# Substitutions in a nanobody against nitrile hydratase

The target was nitrile hydratase from Alphaproteobacteria: MKPLFPTGTRVTVSDRETTGHMRTPTYIRGKTGLIERRCGSFRNPETLAYGGDGMPEQPLYRVRFFQHEIWTNYLGPPQDTVDIEIYQHWLERAA

The starting nanobody, numbered sequentially along its chain, was: ELQLVESGGGLVQAGGSLTVSCAASGDVSRILITGWSRQAPGKERELVAEINSNGTIDYADTVKGRFTISRDNAKNTLYLQMNSLKPEDTAMYYCAAWAEVTPHLIRLHWGQGTQVTVSG

A model of the two together, with the target as the first chain:
């Protein structure tokens, strides 16, 4: 799978569960973050179990979010961030 | 590093019951969300049940009323009690956890899976 999102791209985590794919955590669905880096491309665990070889490999990203946008009543610094490792097929380019 | 190991799978007759377990070791204090997924032959992996970061529990519609997820924090063990089992529940059952690797990095961890086979 070709990587689509360079560093700094704004992306939104899909809030639609795709049939047969592992869900992203509910707390980040619909949230917008920034691509901090591409971690690489890896065999997708979901396709390895189909008797396939996990191909095509899927781009994995560290997506950076502000903690106060994710958690209700976040008590840390106002600009505090968290990175979450998310496969490309869970991400859409934000407007 | 967080490690997850499933156990308790086996062969059971339709209508029967089985409990699978997931023992967590390593940095268990950082787990935010944990749950069970399953994958039947020729199908994609699907979520079965999860305990979210705020303690709420979600079930797939296909298992509601039949399956119960629970956690024993003293043993760092996640359980899935499966009742009224059907042949369609036949799958490899995987434990998963979203956990902080550091306070600023969250990663998904999977176990190796335990096979559940429902006959009849």
């Amino acid at each position: 799978m070709k990587p689509l999102f360079p560093t700094g791209t704004r992306v939104t985590v899909s809030d639609r569960e795709t049939t047969g794919h592992m869900r992203t955590p509910t707390y980040i669905r619909g949230k917008t973050g920034l691509i901090e880096r591409r971690c690489g491309s890896f065999r997708n665990p979901e396709t390895l179990a189909y008797g396939g070889d996990g191909m095509p490999e899927q781009p994995l990203y560290r997506v950076r979010f502000f903690q106060h946008e994710i958690w209700t009543n976040y008590l840390g610094p106002p600009q505090d961030t968290v990175d979450i490792e998310i496969y490309q097929h869970w991400l859409e380019r934000a407007a | 590093e967080l490690q997850l190991v499933e156990s308790g799978g086996g062969l059971v007759q339709a209508g029967g019951s089985l409990t699978v377990s997931c023992a967590a070791s390593g940095d268990v204090s950082r787990i935010l969300i944990t749950g069970w997924s399953r994958q039947a032959p020729g199908k994609e992996r699907e979520l079965v049940a999860e305990i979210n970061s705020n303690g709420t529990i979600d079930y797939a519609d296909t298992v509601k009323g039949r399956f119960t997820i629970s956690r024993d924090n003293a043993k760092n063990t996640l359980y899935l009690q499966m009742n009224s089992l059907k042949p369609e529940d036949t799958a490899m059952y995987y434990c998963a956890a979203w956990a902080e690797v550091t306070p600023h990095l969250i990663r998904l961890h999977w176990g190796q899976g335990t096979q559940v086979t429902v006959s009849g």

All the structures and binding effects described here were predicted by computation, and none was measured.

1. The first mutant combined Trp98 to Ala, Pro103 to Trp and His104 to Ile, and the verdict was a predicted loss. In the binder's CDR3 loop, Trp98 had rested against the target's Pro25 and Ile84, while Pro103 only grazed Gln67 and Val82. His104 had hydrogen-bonded to the target's Asp80 and to the backbone of Thr81 and Asp83. The mutant could not be placed reliably, and no single substitution could be blamed. The starting sequence remained the working design.

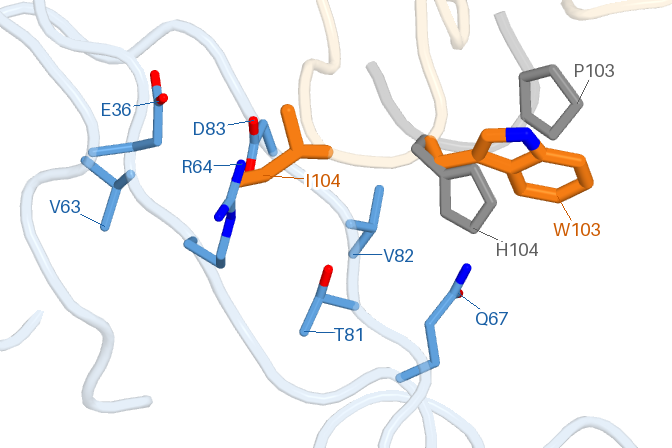
His104 to Ile and Pro103 to Trp, overlaid on the earlier pose, with old side chains gray, new ones orange, and target residues including Gln67, Thr81 and Asp83 blue. These views use one predicted model apiece and draw its polar contacts as dashes; the description keeps to bonds found in a majority of the models.

2. Grafting Ile33 to Leu onto the working design loosened its predicted grip. This CDR1 isoleucine had lain against the target's Pro25 and Tyr27. Leucine is the same size but branches one carbon farther from the backbone, so shape may have mattered, although the mutant gave no dependable complex to inspect.

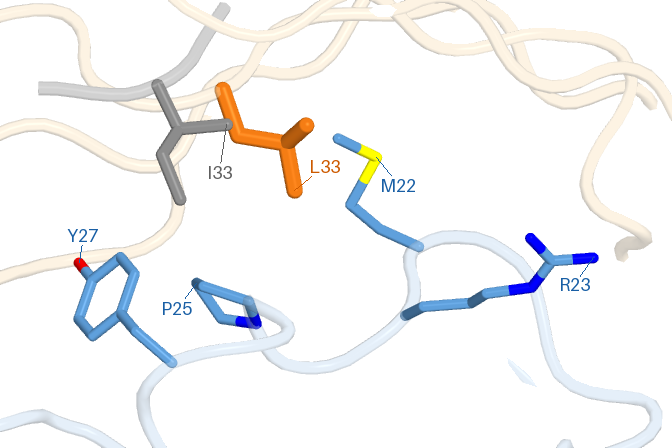
Ile33 to Leu, beside the target's Pro25 and Tyr27.

3. With Leu105 to Ile, Arg107 to Lys and Leu108 to Val, the binder was predicted to rank below the working design. In CDR3, Leu105 had touched the target's Arg62 and Asp83, Arg107 had formed a salt bridge with Glu85, and Leu108 had met Met22. Each substitution kept its chemical class, yet together they left the binding position uncertain.

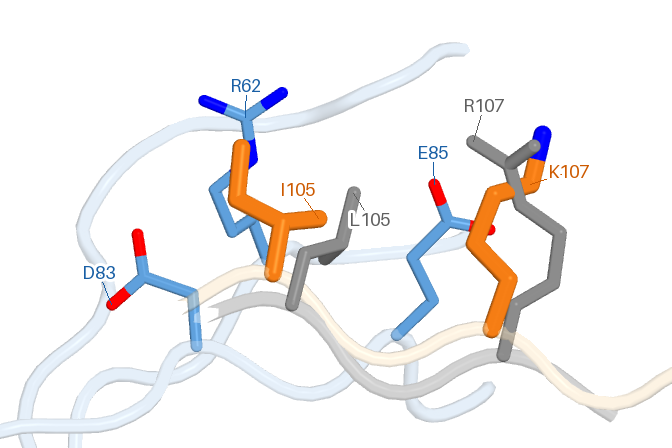
Leu105 to Ile and Arg107 to Lys, with the target's Arg62, Asp83 and Glu85.

4. Ile106 to Val was assessed next, and the computed verdict was a loss. This CDR3 residue had made backbone hydrogen bonds with the target's Asp83 and Glu85, as neighbouring strands do in a sheet, while its side chain covered Val82 and Ile84. No clear pose emerged for valine. Being one carbon smaller, it perhaps gave that pairing less hydrophobic support.

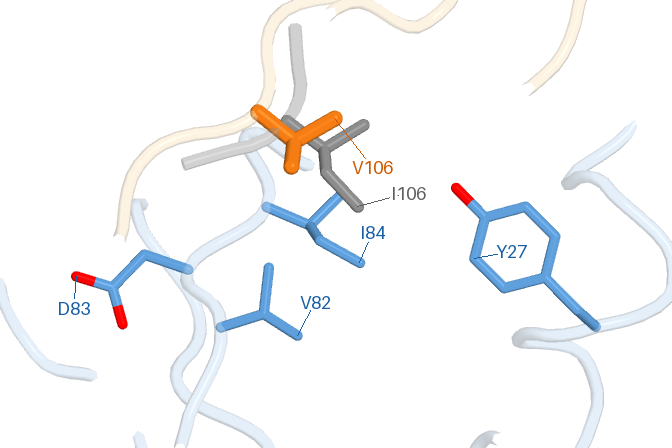
Ile106 to Val, among the target's Tyr27, Val82, Asp83 and Ile84.

5. Introducing Asp58 to Gln weakened the working design's modelled hold. The CDR2 aspartate had only brushed the target's Arg23, and the mutant's placement was unresolved, so the contacts explained little. Removing a negative charge near an arginine may have cost some longer-range attraction.

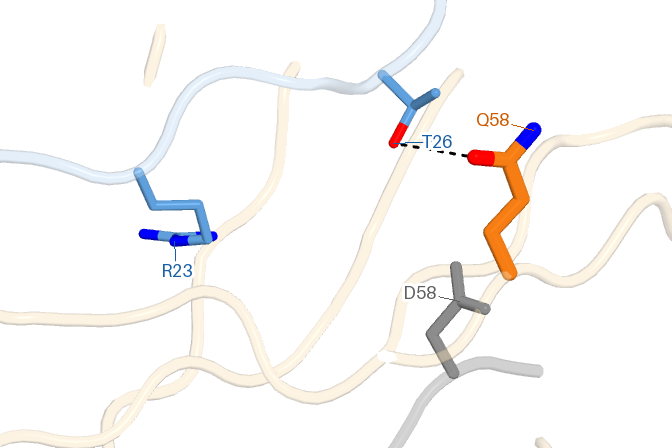
Asp58 to Gln, near the target's Arg23 and Thr26.

6. With Leu108 to Val alone, the binder was expected to fall below the working design. Leucine had reached from CDR3 to the target's Met22, a contact the shorter valine might have missed, though no trustworthy structure confirmed this. One of the third mutant's substitutions was thus unfavourable even without the others.

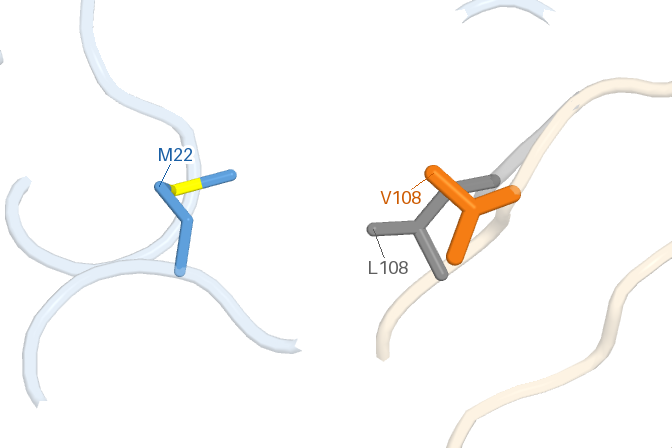
Leu108 to Val, next to the target's Met22.

7. For Arg107 to Phe, the predicted verdict was a loss. The arginine had lain along the target's Glu85 and paired with its charge, despite sitting near the target's positive Arg62. Phenylalanine removed both the attraction and the repulsion, and the complex became uncertain. The salt bridge seemed to be worth more than relief from the like charge.

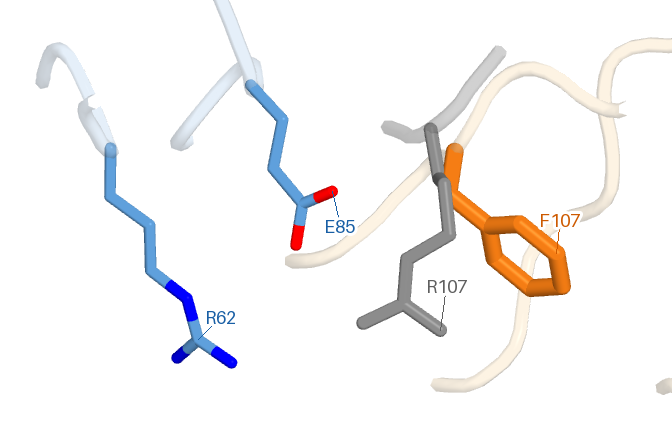
Arg107 to Phe, overlaid on the earlier pose, with the target's Arg62 and Glu85.

8. Putting His104 to Ser into the working design loosened its computed grip. Serine could in principle keep the backbone bond to the target's Asp83, but was probably too short to reproduce histidine's bonds to Asp80 and Thr81. That remained an inference, since the mutant found no convincing position.

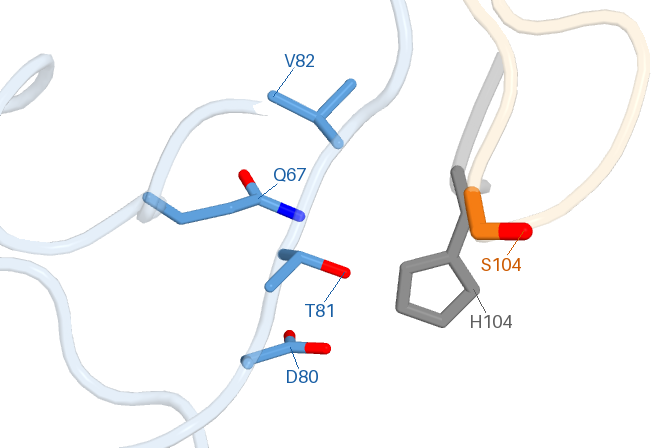
His104 to Ser, with the target's Gln67, Asp80, Thr81 and Val82.

9. With Glu100 to Trp, the binder was predicted to rank above the working design. The CDR3 glutamate had made no lasting contact, whereas tryptophan settled against the target's Trp71 and Val82. Its broad ring plausibly buried a hydrophobic patch that a carboxylate suited poorly. The binder's Ile106 also reached Trp71, and Pro103 gained a backbone hydrogen bond to the target's Gln67, while Trp98 lost touch with Ile84. This mutant became the working design.

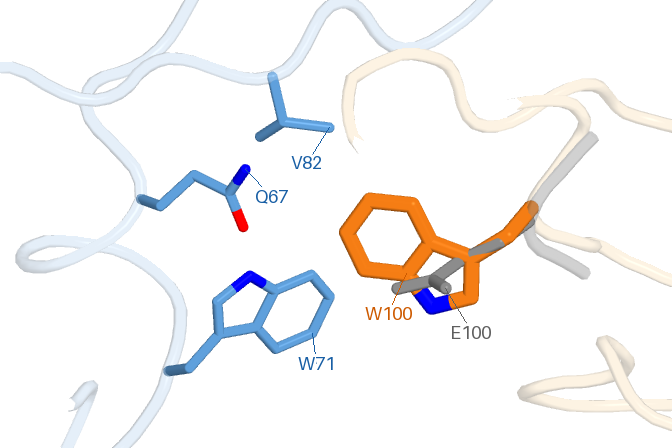
Glu100 to Trp, with the target's Gln67, Trp71 and Val82.

10. Leu108 to Glu was evaluated on that background, and the verdict was a predicted loss. In the new working design, Leu108 leaned on the target's Tyr87. A charged group was presumably a poorer partner for that ring in this arrangement, but the mutant's own contacts could not be established.

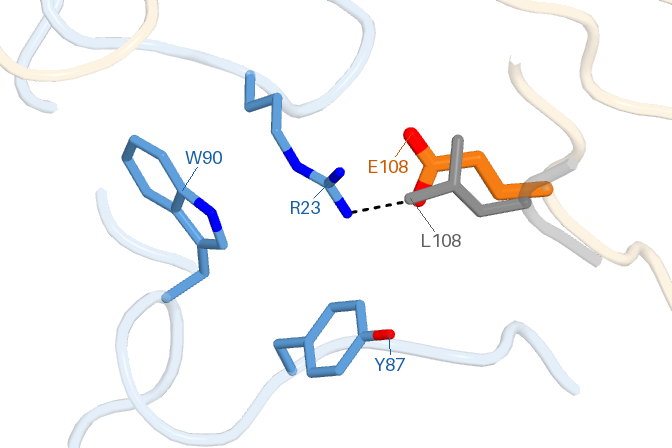
Leu108 to Glu, near the target's Arg23, Tyr87 and Trp90.

11. Grafting Pro103 to Gln, Leu105 to Tyr and Arg107 to Tyr onto the working design greatly loosened its predicted grip. The original residues had supplied the backbone bond to the target's Gln67, the packing against Arg62 and Asp83, and the salt bridge to Glu85. No reliable complex remained. Added flexibility, added bulk and lost charge were all possible causes, and could not be separated.

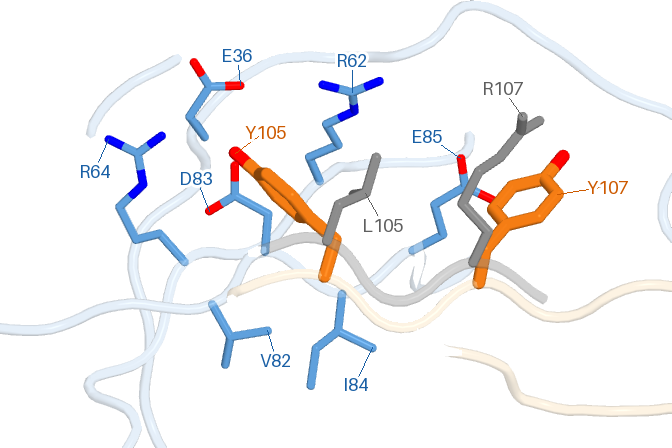
Leu105 to Tyr and Arg107 to Tyr, overlaid on the earlier pose, with target residues including Arg62, Asp83 and Glu85.

12. With Leu108 to Gly, the binder fell below the working design in predicted binding, and its pose was ill defined. Glycine left no side chain to meet the target's Tyr87, and may also have made the end of CDR3 more mobile.

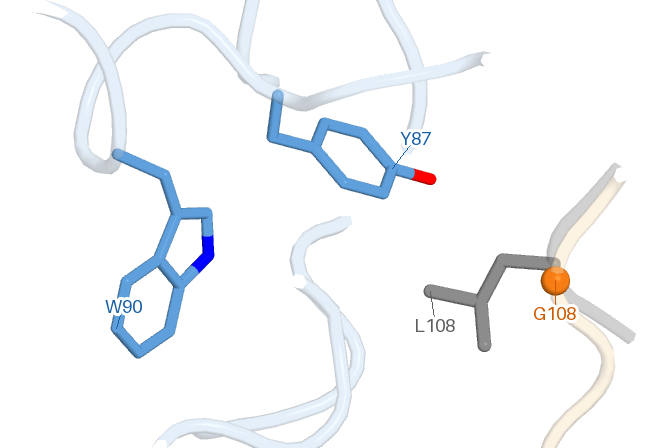
Leu108 to Gly, beside the target's Tyr87 and Trp90.

13. For Arg107 to Asn, the computed verdict was a large loss. Short, neutral asparagine could replace neither arginine's reach along the target's Glu85 nor its salt bridge, and the mutant could not be positioned with confidence. Polarity alone appeared insufficient here.

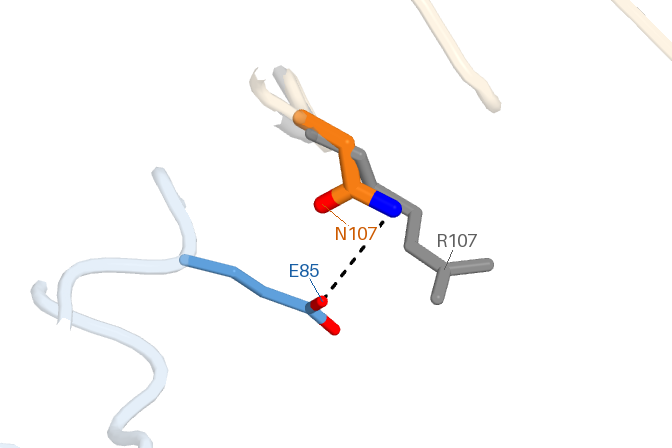
Arg107 to Asn, with the target's Glu85.

14. Introducing Trp98 to Lys sharply weakened the working design's modelled hold. Tryptophan had spread across the target's Met22, Thr24 and Pro25. Lysine offered that loop a flexible, charged chain in place of a flat ring, probably a poor exchange at a packed site, and no settled binding mode was found.

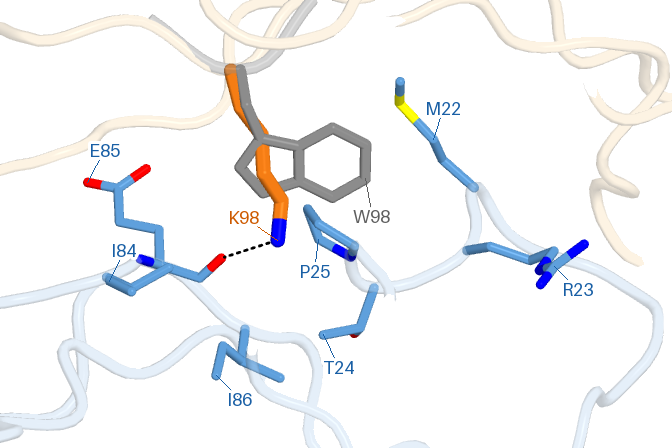
Trp98 to Lys, with target residues including Met22, Thr24, Pro25 and Ile84.

15. With Leu108 to Asn, the binder was predicted to rank below the working design. Asparagine gave up the contact with the target's Tyr87 and found no stable replacement. Elsewhere, the binder's Pro41 met Tyr50, and its Trp98 regained Ile84 and hydrogen-bonded to the backbone of the target's Arg23. These additions apparently did not make up for the leucine.

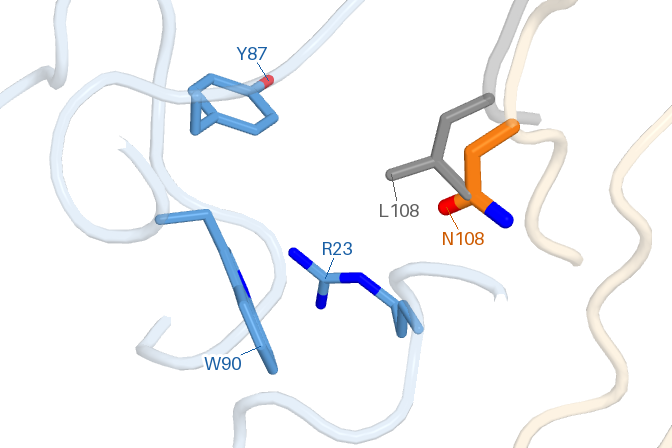
Leu108 to Asn, near the target's Arg23, Tyr87 and Trp90.

16. Asn54 to Ser, His104 to Arg and Leu108 to Glu were assessed together, and the verdict was a predicted gain. Position 54, in CDR2, had no persistent contact before or after. Arg104 kept the backbone bond to the target's Asp83 but lacked histidine's other bonds, and Glu108 only skimmed Tyr87 and Trp90.
The binder also shifted. Its Leu47 met the target's Pro25, its Glu50 met Thr26, and its Asp58 formed a salt bridge with Arg29, while its Ile33 left Pro25 and its Trp110 left Met22. That rearrangement may explain why Glu108, unfavourable alone, was accommodated, but no one substitution could take the credit. All three passed into the working design.

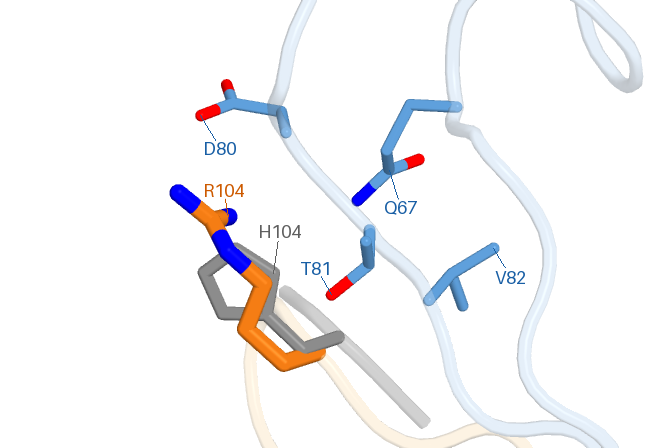
His104 to Arg, with the target's Gln67, Asp80, Thr81 and Val82.

17. Grafting Ile33 to Thr onto the working design improved its predicted grip. Threonine kept the contact with the target's Tyr27. In the binder's framework, Glu44 gained a hydrogen bond to the target's His89, and Asp61 a backbone hydrogen bond to Glu17. Threonine shares isoleucine's branching next to the backbone, which leucine lacks, and its smaller size may have let the binder settle differently. The substitution was carried forward.

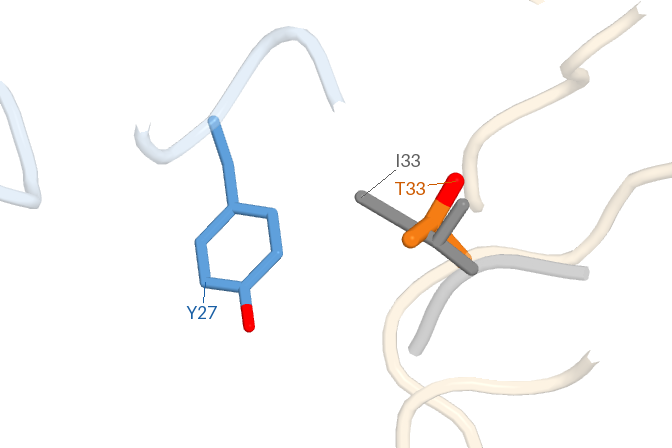
Ile33 to Thr, beside the target's Tyr27.

18. With Arg107 to Gln, the binder was expected to rank far below the working design. Arginine had still been paired with the target's Glu85, and without it the pose became unreliable. Glutamine is longer than asparagine but equally neutral, which again pointed to the missing salt bridge.

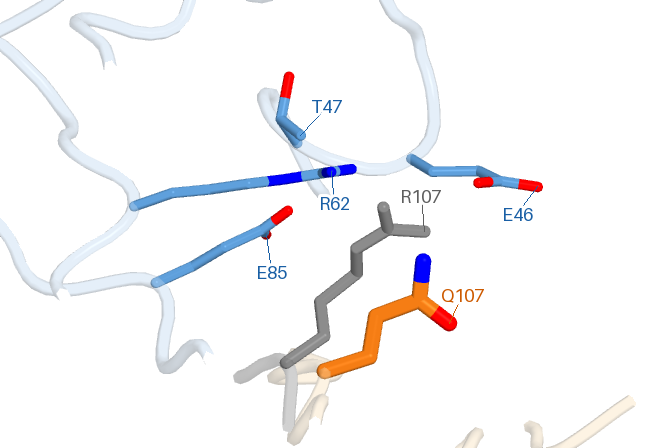
Arg107 to Gln, overlaid on the earlier pose, with target residues including Arg62 and Glu85.

19. For Trp100 to Met, the predicted verdict was a large loss. Tryptophan had covered the target's Trp71 and Val82, whereas the methionine mutant yielded no credible arrangement. Hydrophobic character alone seemed inadequate, and the ring's breadth and rigidity probably mattered. Trp100 stayed.

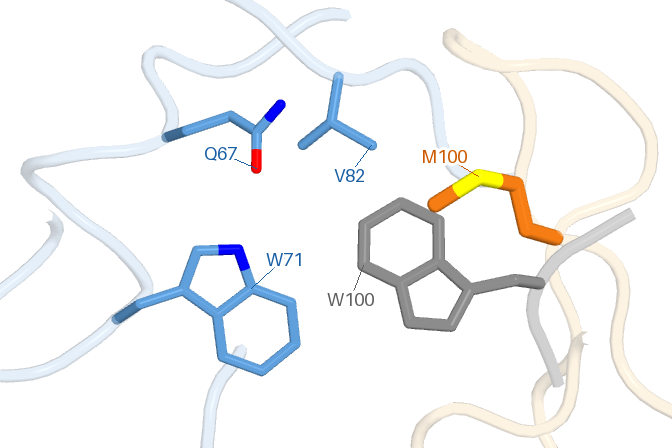
Trp100 to Met, with the target's Gln67, Trp71 and Val82.

The best design overall was mutant 17, carrying Ile33 to Thr, Asn54 to Ser, Glu100 to Trp, His104 to Arg and Leu108 to Glu. It ranked far above the start in predicted binding, although its interface was modelled with only moderate confidence.

Its sequence was: ELQLVESGGGLVQAGGSLTVSCAASGDVSRILTTGWSRQAPGKERELVAEINSSGTIDYADTVKGRFTISRDNAKNTLYLQMNSLKPEDTAMYYCAAWAWVTPRLIREHWGQGTQVTVSG

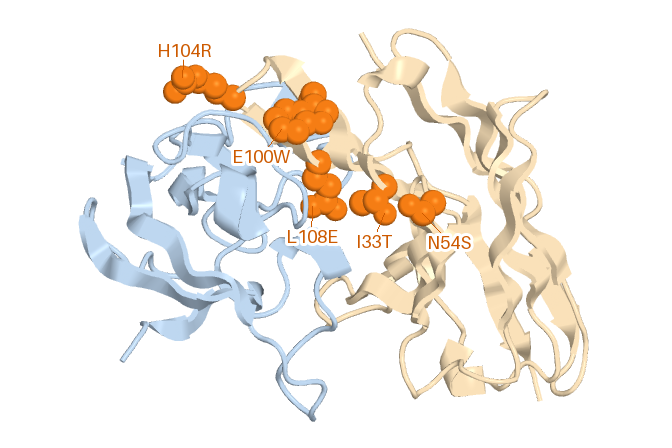
The whole final complex, with the target pale blue, the binder pale orange, and side chains that differ from the start as orange spheres.

Against this target, the predictions favoured a CDR3 that paired its backbone with the target strand at Asp83 and Glu85. On the binder, they preferred Ile106 over the smaller valine, and Arg107 as the charged partner for Glu85. Position 104 carried histidine or arginine, each able to reach the target's Asp80, with arginine forming a salt bridge there in the final model. They also favoured two large aromatic side chains: Trp100 against the target's Trp71 and Val82, and Trp98, which ended up against Pro25, Tyr27 and Trp90.

Around that core, the predictions favoured a small, branched threonine at binder position 33, facing the target's Tyr27. Acidic binder residues completed the final interface, with Glu50 hydrogen-bonded to Thr26, Asp58 paired with Arg23 and Arg29, and Asp61 with Arg23.

The binder changes to avoid, by these predictions, were neutralising Arg107 or Asp58, exchanging Trp98 or Trp100 for a flexible chain, shortening position 104 or 106, and placing leucine at 33. Leu108 was best left alone when substitutions came singly, and glutamate was accepted there only alongside other changes and a shifted pose.